Side-chain replacements in a minibinder against a RelE/ParE family toxin

The target was a type II toxin-antitoxin system RelE/ParE family toxin from Limosilactobacillus ingluviei.

Target sequence: MEVNYYHDQHGKSEIGEFIDRLAHSSQKQDVAVLKKLAYQIELLKGLGTNLGMPQAKFLKGYRHKLWELRPLPERVFYTTWDGKAFLLVSHYTKKQNKTDPRQIERALNLIDDWERRHRNG

Starting binder sequence: QMSEEEEVELLERSQESIAEYSGASEEEVLAVLRRIERKFGAELMREQREADEEEMRAYIEEEEEQ

Computed backbone of the complex, before any changes:
Amino acid sequence: MEVNYYHDQHGKSEIGEFIDRLAHSSQKQDVAVLKKLAYQIELLKGLGTNLGMPQAKFLKGYRHKLWELRPLPERVFYTTWDGKAFLLVSHYTKKQNKTDPRQIERALNLIDDWERRHRNG
Amino acid sequence: QMSEEEEVELLERSQESIAEYSGASEEEVLAVLRRIERKFGAELMREQREADEEEMRAYIEEEEEQ
């Protein structure tokens, strides 16, 4: 399956900017995160919704199907889009073991925005 | 550059780990891992295999403490 990035109405993509920052960083932790994320994106393309721990986790109970990729210490939220692709929407650095509900709601709101803007093609 | 034997062991360990916790068949996982190795090289895949093992160990320990 394909993997695409959320972008807002102005074409700005949080995920695109994140990857760009990592790719231009010389810090070892950023290089490691980029490698993890690239690896996990390729696994996601090949395994789809079958991809699980430790690379991905399904977050049940929300108004959209929601998963997280785990390029630790970062999290990258993603959903399915158009039945044919995955959409990476947002990321955050997890500081605690519990998922921050504010970050989940933010990801859900981005998916709402994406669907609103792409519903009619 | 890794030896042929080291590459086979790496693929087998990676396939085993991913298939245990995914819904995919072992054959599907192996096919994906061969593609990743061709794209990124065996050294990146080794690094990610080690990271996955460490993270999975930590996750299991958290569940055992509950």

All structures and effects on binding described here were computed predictions, presumably reasonable estimates but never measured.

1. Introduced into the starting binder, Met56 to Phe gave a lower predicted affinity. In helix 3, the methionine had rested against both Met53 and Pro54 of a target loop, whereas the phenylalanine kept only Pro54. A rigid ring probably followed this surface less well than a flexible chain. New contacts elsewhere, from binder Val29 to target Leu47 and binder Met45 to target Tyr39, did not compensate, and the starting design remained the current lead.

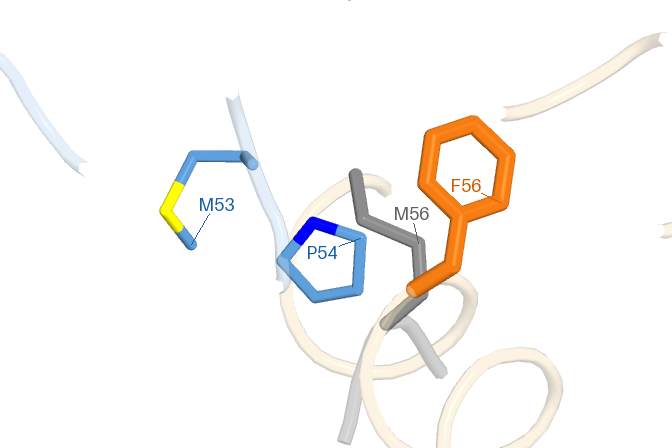
Met56 to Phe beside target Met53 and Pro54, with the old side chain in gray, the new one in orange and target residues in blue. Each close-up shows one of several predicted models, with close polar atoms joined by dashes; only those that persist from model to model count as bonds in the text.

2. The Glu61 to Ala change seemed to do little to predicted binding. Neither side chain at this helix 3 position made lasting contact with the target, so removing the charge presumably cost the interface nothing. The replacement was not kept.

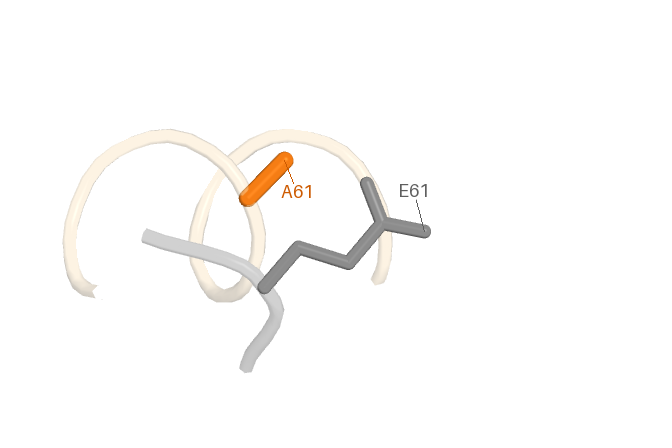
Glu61 to Ala, with no target residue close enough to be drawn.

3. With Tyr21 to His introduced, the predicted affinity of the binder rose. Both rings, in helix 1, only grazed target Gly52 and Met53, so the local contacts did not explain the gain. Elsewhere, binder Val29 came to rest against target Leu47, and the smaller ring may have let the binder settle differently. This candidate became the current lead.

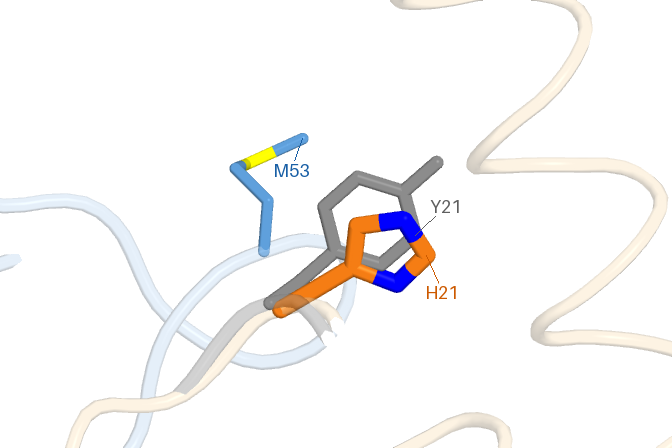
Tyr21 to His beside target Met53.

4. The predicted outcome of Glu7 to Gln was no real change in binding. This helix 1 position lay clear of the target with either side chain, which probably left the exchange of an acid for a neutral amide with nothing to act on. Glu7 stayed.

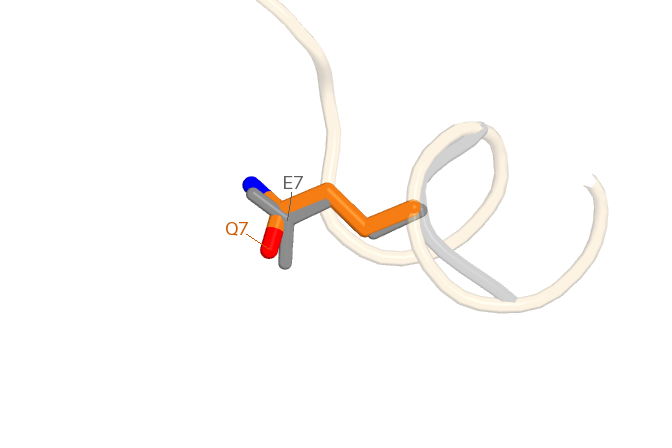
Glu7 to Gln, with no target residue within drawing range.

5. Met56 to Thr gave a computed affinity far below that of the current lead. The short threonine lost target Met53 and only brushed Pro54, both of which the methionine had covered. Together with the phenylalanine result, this suggested that the site needed a nonpolar chain both long and pliable enough to meet the two residues. Methionine was retained.

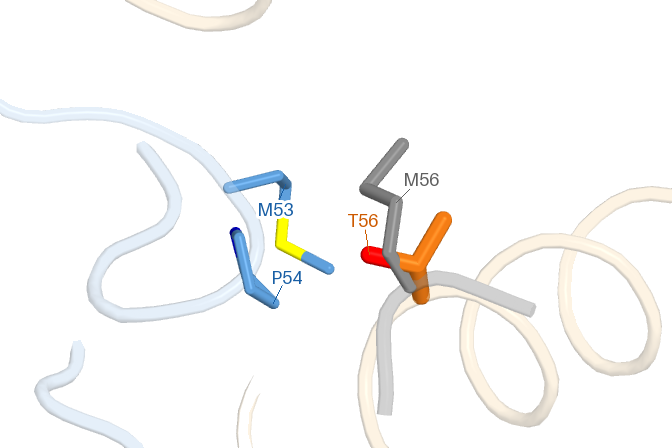
Met56 to Thr beside target Met53 and Pro54.

6. The Val29 to Ile change appeared to help predicted binding. Both residues, in helix 2, leaned on target Leu47, and the extra carbon of isoleucine may have filled that hydrophobic contact more fully. Polar contacts also shifted: binder Ser22 took over from Gly23 in hydrogen bonding to the backbone of target Asn50, and binder Gln48 gained a hydrogen bond to target Lys36. The current lead now carried His21 and Ile29.

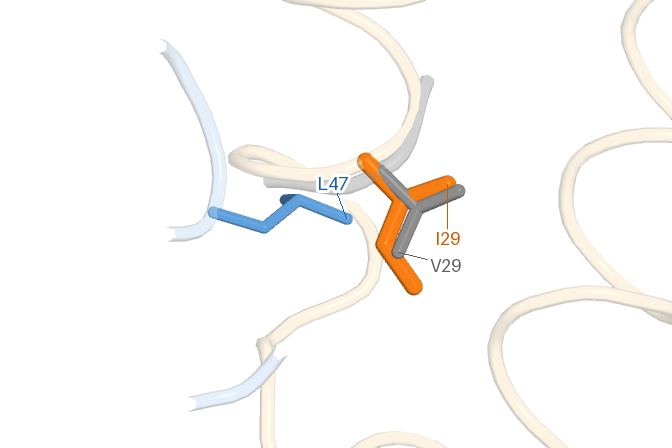
Val29 to Ile beside target Leu47.

7. With Leu44 to Phe introduced, the modelled affinity fell. The ring met the same target residues from helix 3 as the leucine had, Lys35 and Tyr39. In helix 2, however, binder Lys39 ceased to lie against target Glu42, and binder Phe40 lost target Ala38. The bulkier residue may have pushed these neighbors off the target helix, an effect that a new backbone hydrogen bond between binder Gln48 and target Lys36 did not offset. Leu44 stayed.

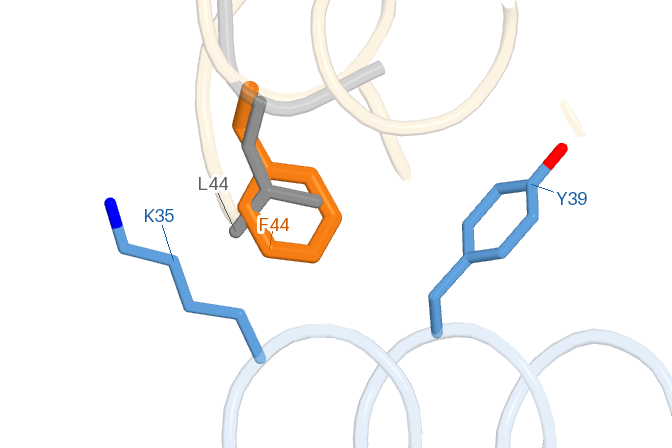
Leu44 to Phe beside target Lys35 and Tyr39.

8. The outcome of Met56 to Thr, now made in the lead containing Ile29, was a loss of predicted binding, though a less severe one than before. Threonine again gave up target Met53 and scarcely reached Pro54. Binder Ile29 also left target Leu47, and binder Gln48 lost its hydrogen bond to target Lys36. The shortfall in both backgrounds supported the need for reach at position 56, and the lead was unchanged.

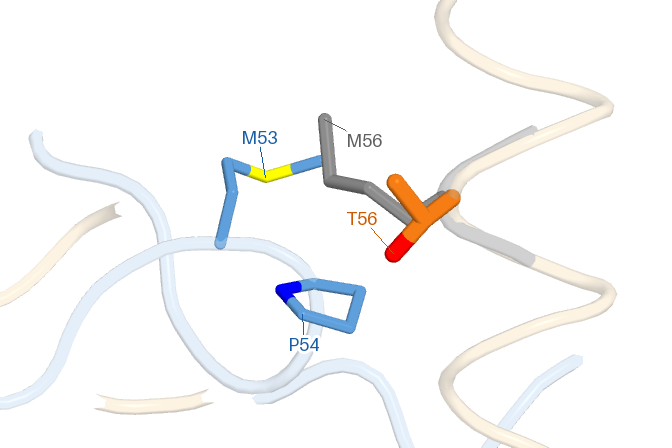
Met56 to Thr in the Ile29 background, beside target Met53 and Pro54.

9. Introduced into the loop between helices 1 and 2, Ala24 to Ser compromised the predicted affinity. The alanine methyl group had sat against target Asn50, whereas serine only skimmed Asn50 and Leu47. Binder Leu44 also lost target Tyr39. A hydroxyl group is costly to shield from water unless it finds a partner, and this one formed no hydrogen bond to the target, which may explain the loss. Alanine was kept.

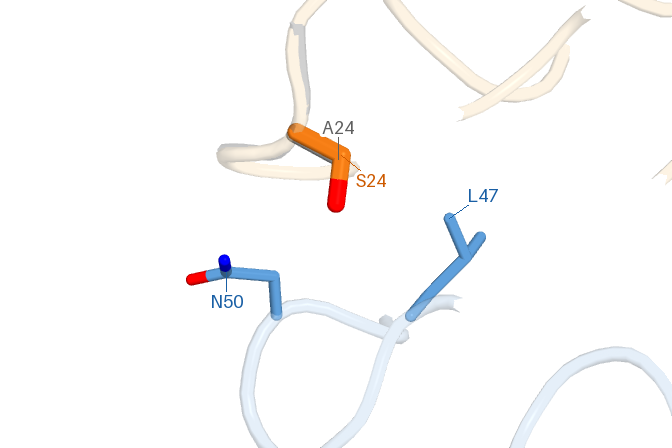
Ala24 to Ser beside target Leu47 and Asn50.

10. The Leu33 to Tyr change seemed to hurt predicted binding severely. The leucine, in helix 2, had made only glancing contact with target Tyr39 and Leu43, and the tyrosine pressed more firmly on Leu43. Yet binder Ile18 lost target Leu43, Ile29 lost target Leu47, and Leu44 lost target Tyr39. The large ring probably disturbed a hydrophobic cluster that smaller side chains had shared. New contacts from binder Met45, Gln48 and Asp52 did not rescue the candidate, and it was dropped.

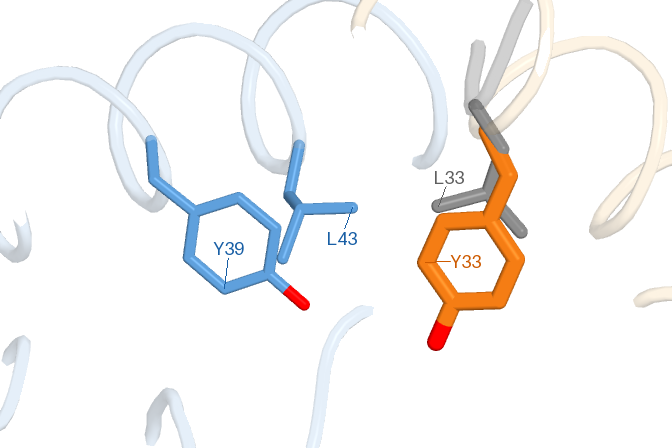
Leu33 to Tyr beside target Tyr39 and Leu43.

11. With Ile18 to Val introduced, the computed affinity fell sharply. Isoleucine had reached from helix 1 to target Leu43. Valine, one carbon smaller, lost that contact and made only faint approaches to target Tyr39, Leu47 and Gln55. Even so conservative a replacement apparently left a gap in the hydrophobic packing, and Ile18 was retained.

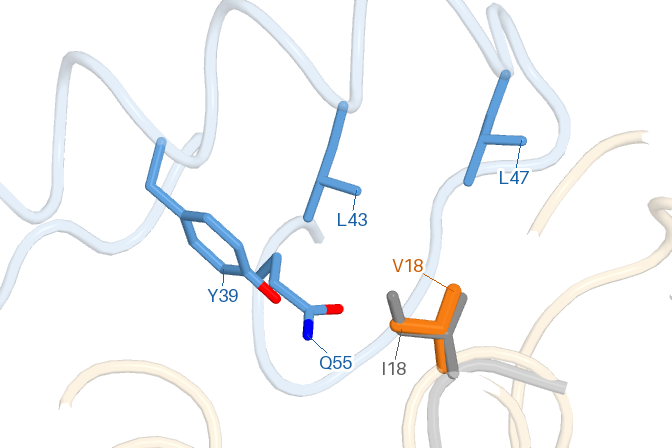
Ile18 to Val among target Tyr39, Leu43, Leu47 and Gln55.

12. The predicted outcome of Gln48 to Met was a large loss of binding. Glutamine, in helix 3, had lain against target Lys36 and Tyr39 while hydrogen bonding to Lys36. Methionine kept the packing and extended it to target Lys35, but lost the hydrogen bond, and binder Phe40 slipped from target Ala38. Despite gains elsewhere, including a salt bridge from binder Glu62 to target Arg70, a nonpolar tip seemed poorly suited to these lysines. Gln48 stayed.

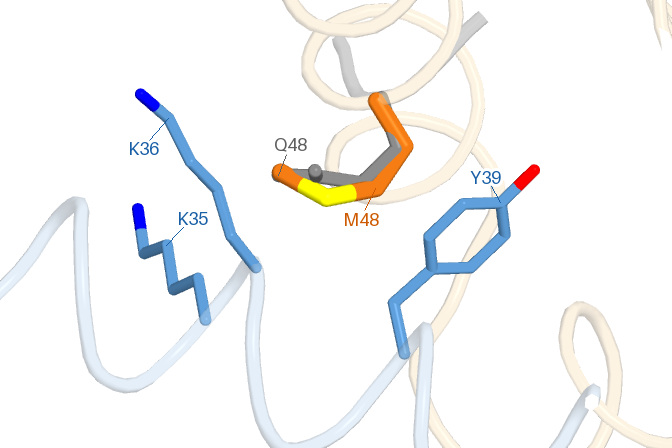
Gln48 to Met beside target Lys35, Lys36 and Tyr39.

13. Introduced into the current lead, His21 to Glu gave a much weaker predicted affinity. Histidine had lightly touched target Asn50, Gly52 and Met53. Glutamate lay more closely on Met53, but binder Ile18 and Ile29 lost target Leu43 and Leu47, respectively. A carboxylate beside an uncharged stretch of loop may have been harder to accommodate than either the tyrosine or the histidine ring. The replacement was discarded.

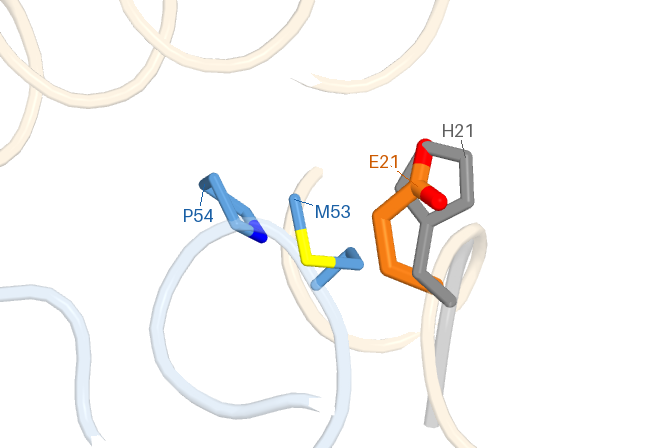
His21 to Glu beside target Met53 and Pro54.

14. The Glu28 to Ala change appeared to leave predicted binding much as it was. The glutamate, in helix 2, had only skirted target Leu47 and Asn50, and alanine kept a faint contact with Leu47. This position at the rim of the interface probably contributed little through either charge or size. The lead kept Glu28.

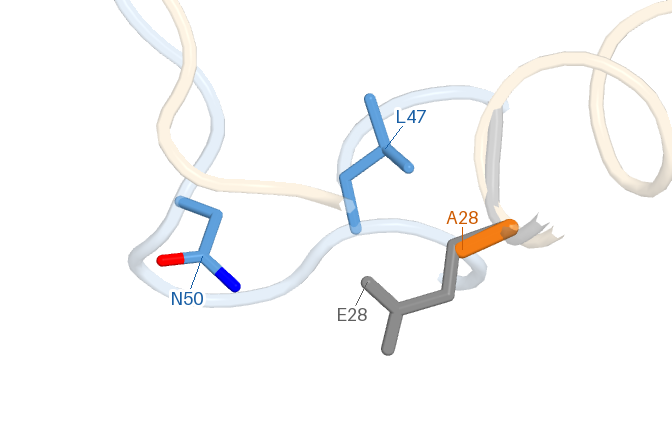
Glu28 to Ala near target Leu47 and Asn50.

15. With Gln48 to Arg introduced, the modelled affinity dropped steeply. Arginine still lay along target Lys36 and Tyr39, but the hydrogen bond to Lys36 gave way to a close approach of like charges, which was probably repulsive. Since methionine had also fared badly, the position appeared to prefer a polar but uncharged side chain. Glutamine was again retained.

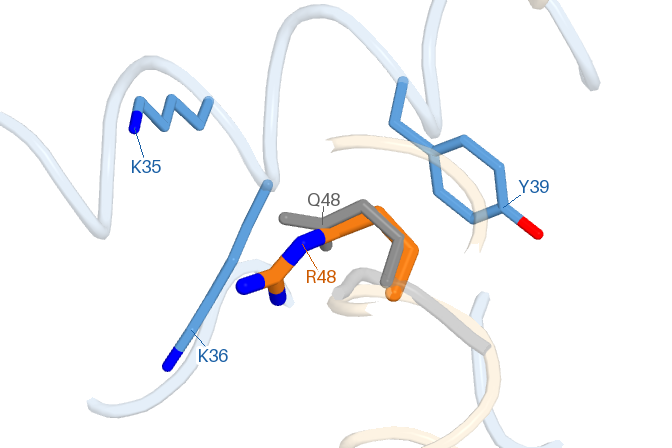
Gln48 to Arg beside target Lys35, Lys36 and Tyr39.

16. The outcome of Glu62 to Leu was no appreciable change in predicted binding. Late in helix 3, both side chains made only marginal contact with target Asn97. In this lead the acid had no salt bridge to lose, and the leucine apparently found no nonpolar surface to cover. Glu62 stayed.

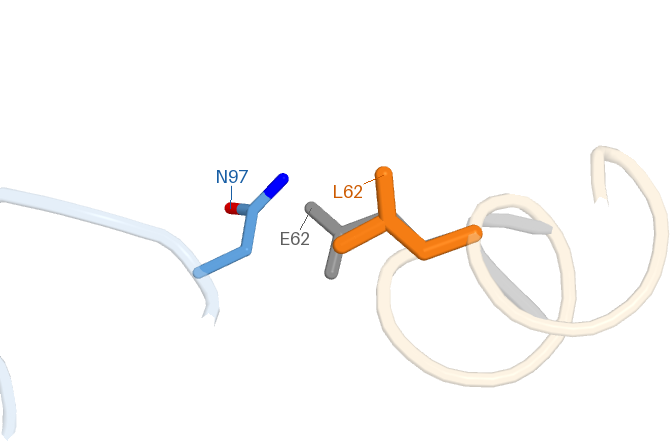
Glu62 to Leu near target Asn97.

17. Introduced near the end of helix 3, Glu64 to Ala left the computed affinity essentially conserved. Neither residue engaged the target in any persistent way, so the side chain was presumably dispensable for recognition. The replacement was not carried forward.

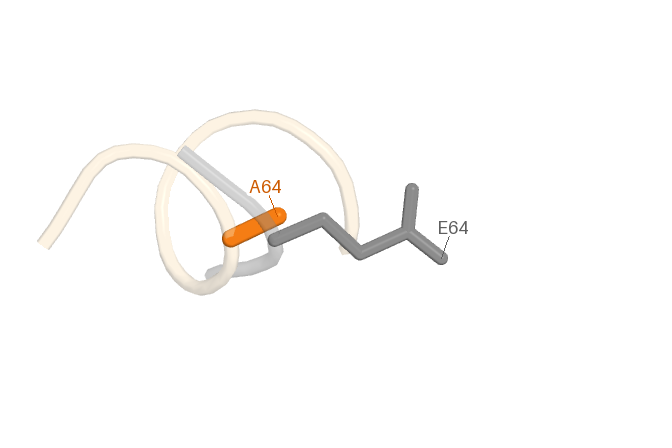
Glu64 to Ala, with no target residue near enough to appear.

18. The Asp52 to Leu change seemed to help predicted binding. Aspartate, in helix 3, had rested on target Pro54 and Gln55 and hydrogen bonded to Gln55. Leucine kept only Pro54, but farther along the helix binder Tyr59 gained contacts with target Pro54, Lys57 and Arg70. A nonpolar partner for the proline ring, and one better suited to a helix, may have seated this segment more closely. The gain came although binder Ile29 left target Leu47 and binder Gln48 lost its hydrogen bond to target Lys36, so neither contact alone appeared essential. This candidate became the current lead.

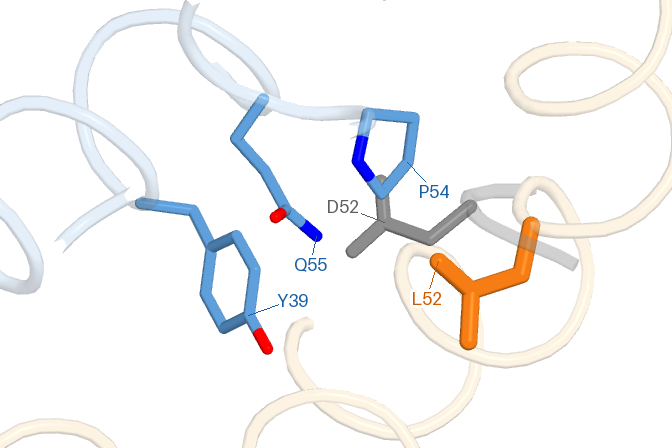
Asp52 to Leu beside target Tyr39, Pro54 and Gln55.

19. With Glu7 to Gln introduced into the lead containing Leu52, the predicted affinity held steady. As before, neither side chain had a lasting partner on the target, and the charge at this position seemed immaterial. Glu7 was left in place.

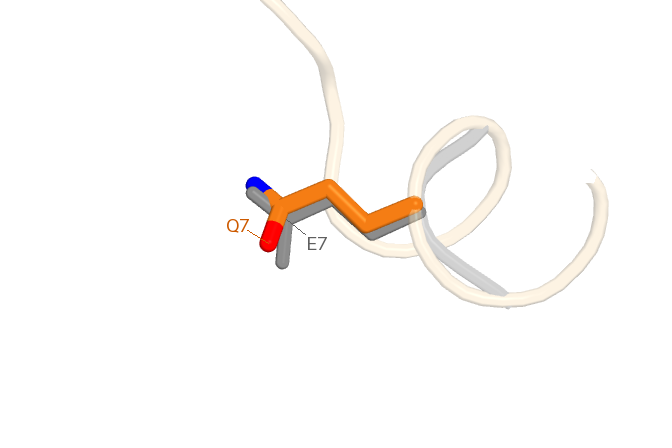
Glu7 to Gln in the Leu52 background, with no target residue close enough to be drawn.

The best design overall was candidate 18, which combined Tyr21 to His, Val29 to Ile and Asp52 to Leu. It was predicted to bind far better than the starting design, and its interface was modelled with confidence.

Final binder sequence: QMSEEEEVELLERSQESIAEHSGASEEEILAVLRRIERKFGAELMREQREALEEEMRAYIEEEEEQ

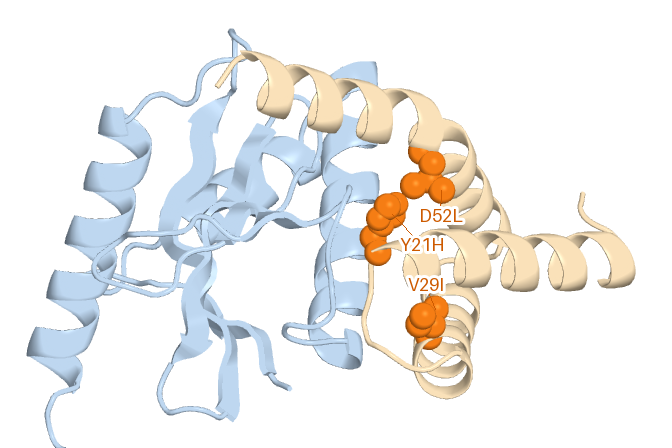
The whole final complex, with the target in pale blue, the binder in pale orange and the side chains that differ from the start as orange spheres.

Against the target helix running from Lys35 to Leu47, the predictions favored closely sized hydrophobic side chains. Binder Ile18, Val32, Leu33 and Ile36 together covered target Tyr39, Leu43 and Leu47, with Phe40 on target Ala38 and Leu44 on target Lys35 and Tyr39. Isoleucine was preferred to valine at binder positions 18 and 29, while the aromatic rings tried at 33 and 44 were disfavored. Binder position 48 favored a neutral amide over a nonpolar or positive group. Salt bridges bordered this patch, from binder Arg35 and Lys39 to target Glu42 and from binder Glu47 to target Lys35, although these were never varied.

Along the target loop from Asn50 to Pro54, the predictions favored histidine at binder position 21, alanine at 24, leucine at 52 and flexible methionine at 56, with Ser22 bonding to the target backbone and Tyr59 extending the packing. They disfavored acids at 21 and 52, serine at 24, and either a short side chain or a rigid ring at 56. In the final model, binder Glu62 paired with target Arg70, Arg75 and Lys94, and binder Glu63 with target Lys57, but the value of these salt bridges was not isolated. Binder positions 7, 28, 61 and 64 tolerated the loss of their charge and offered no predicted gain.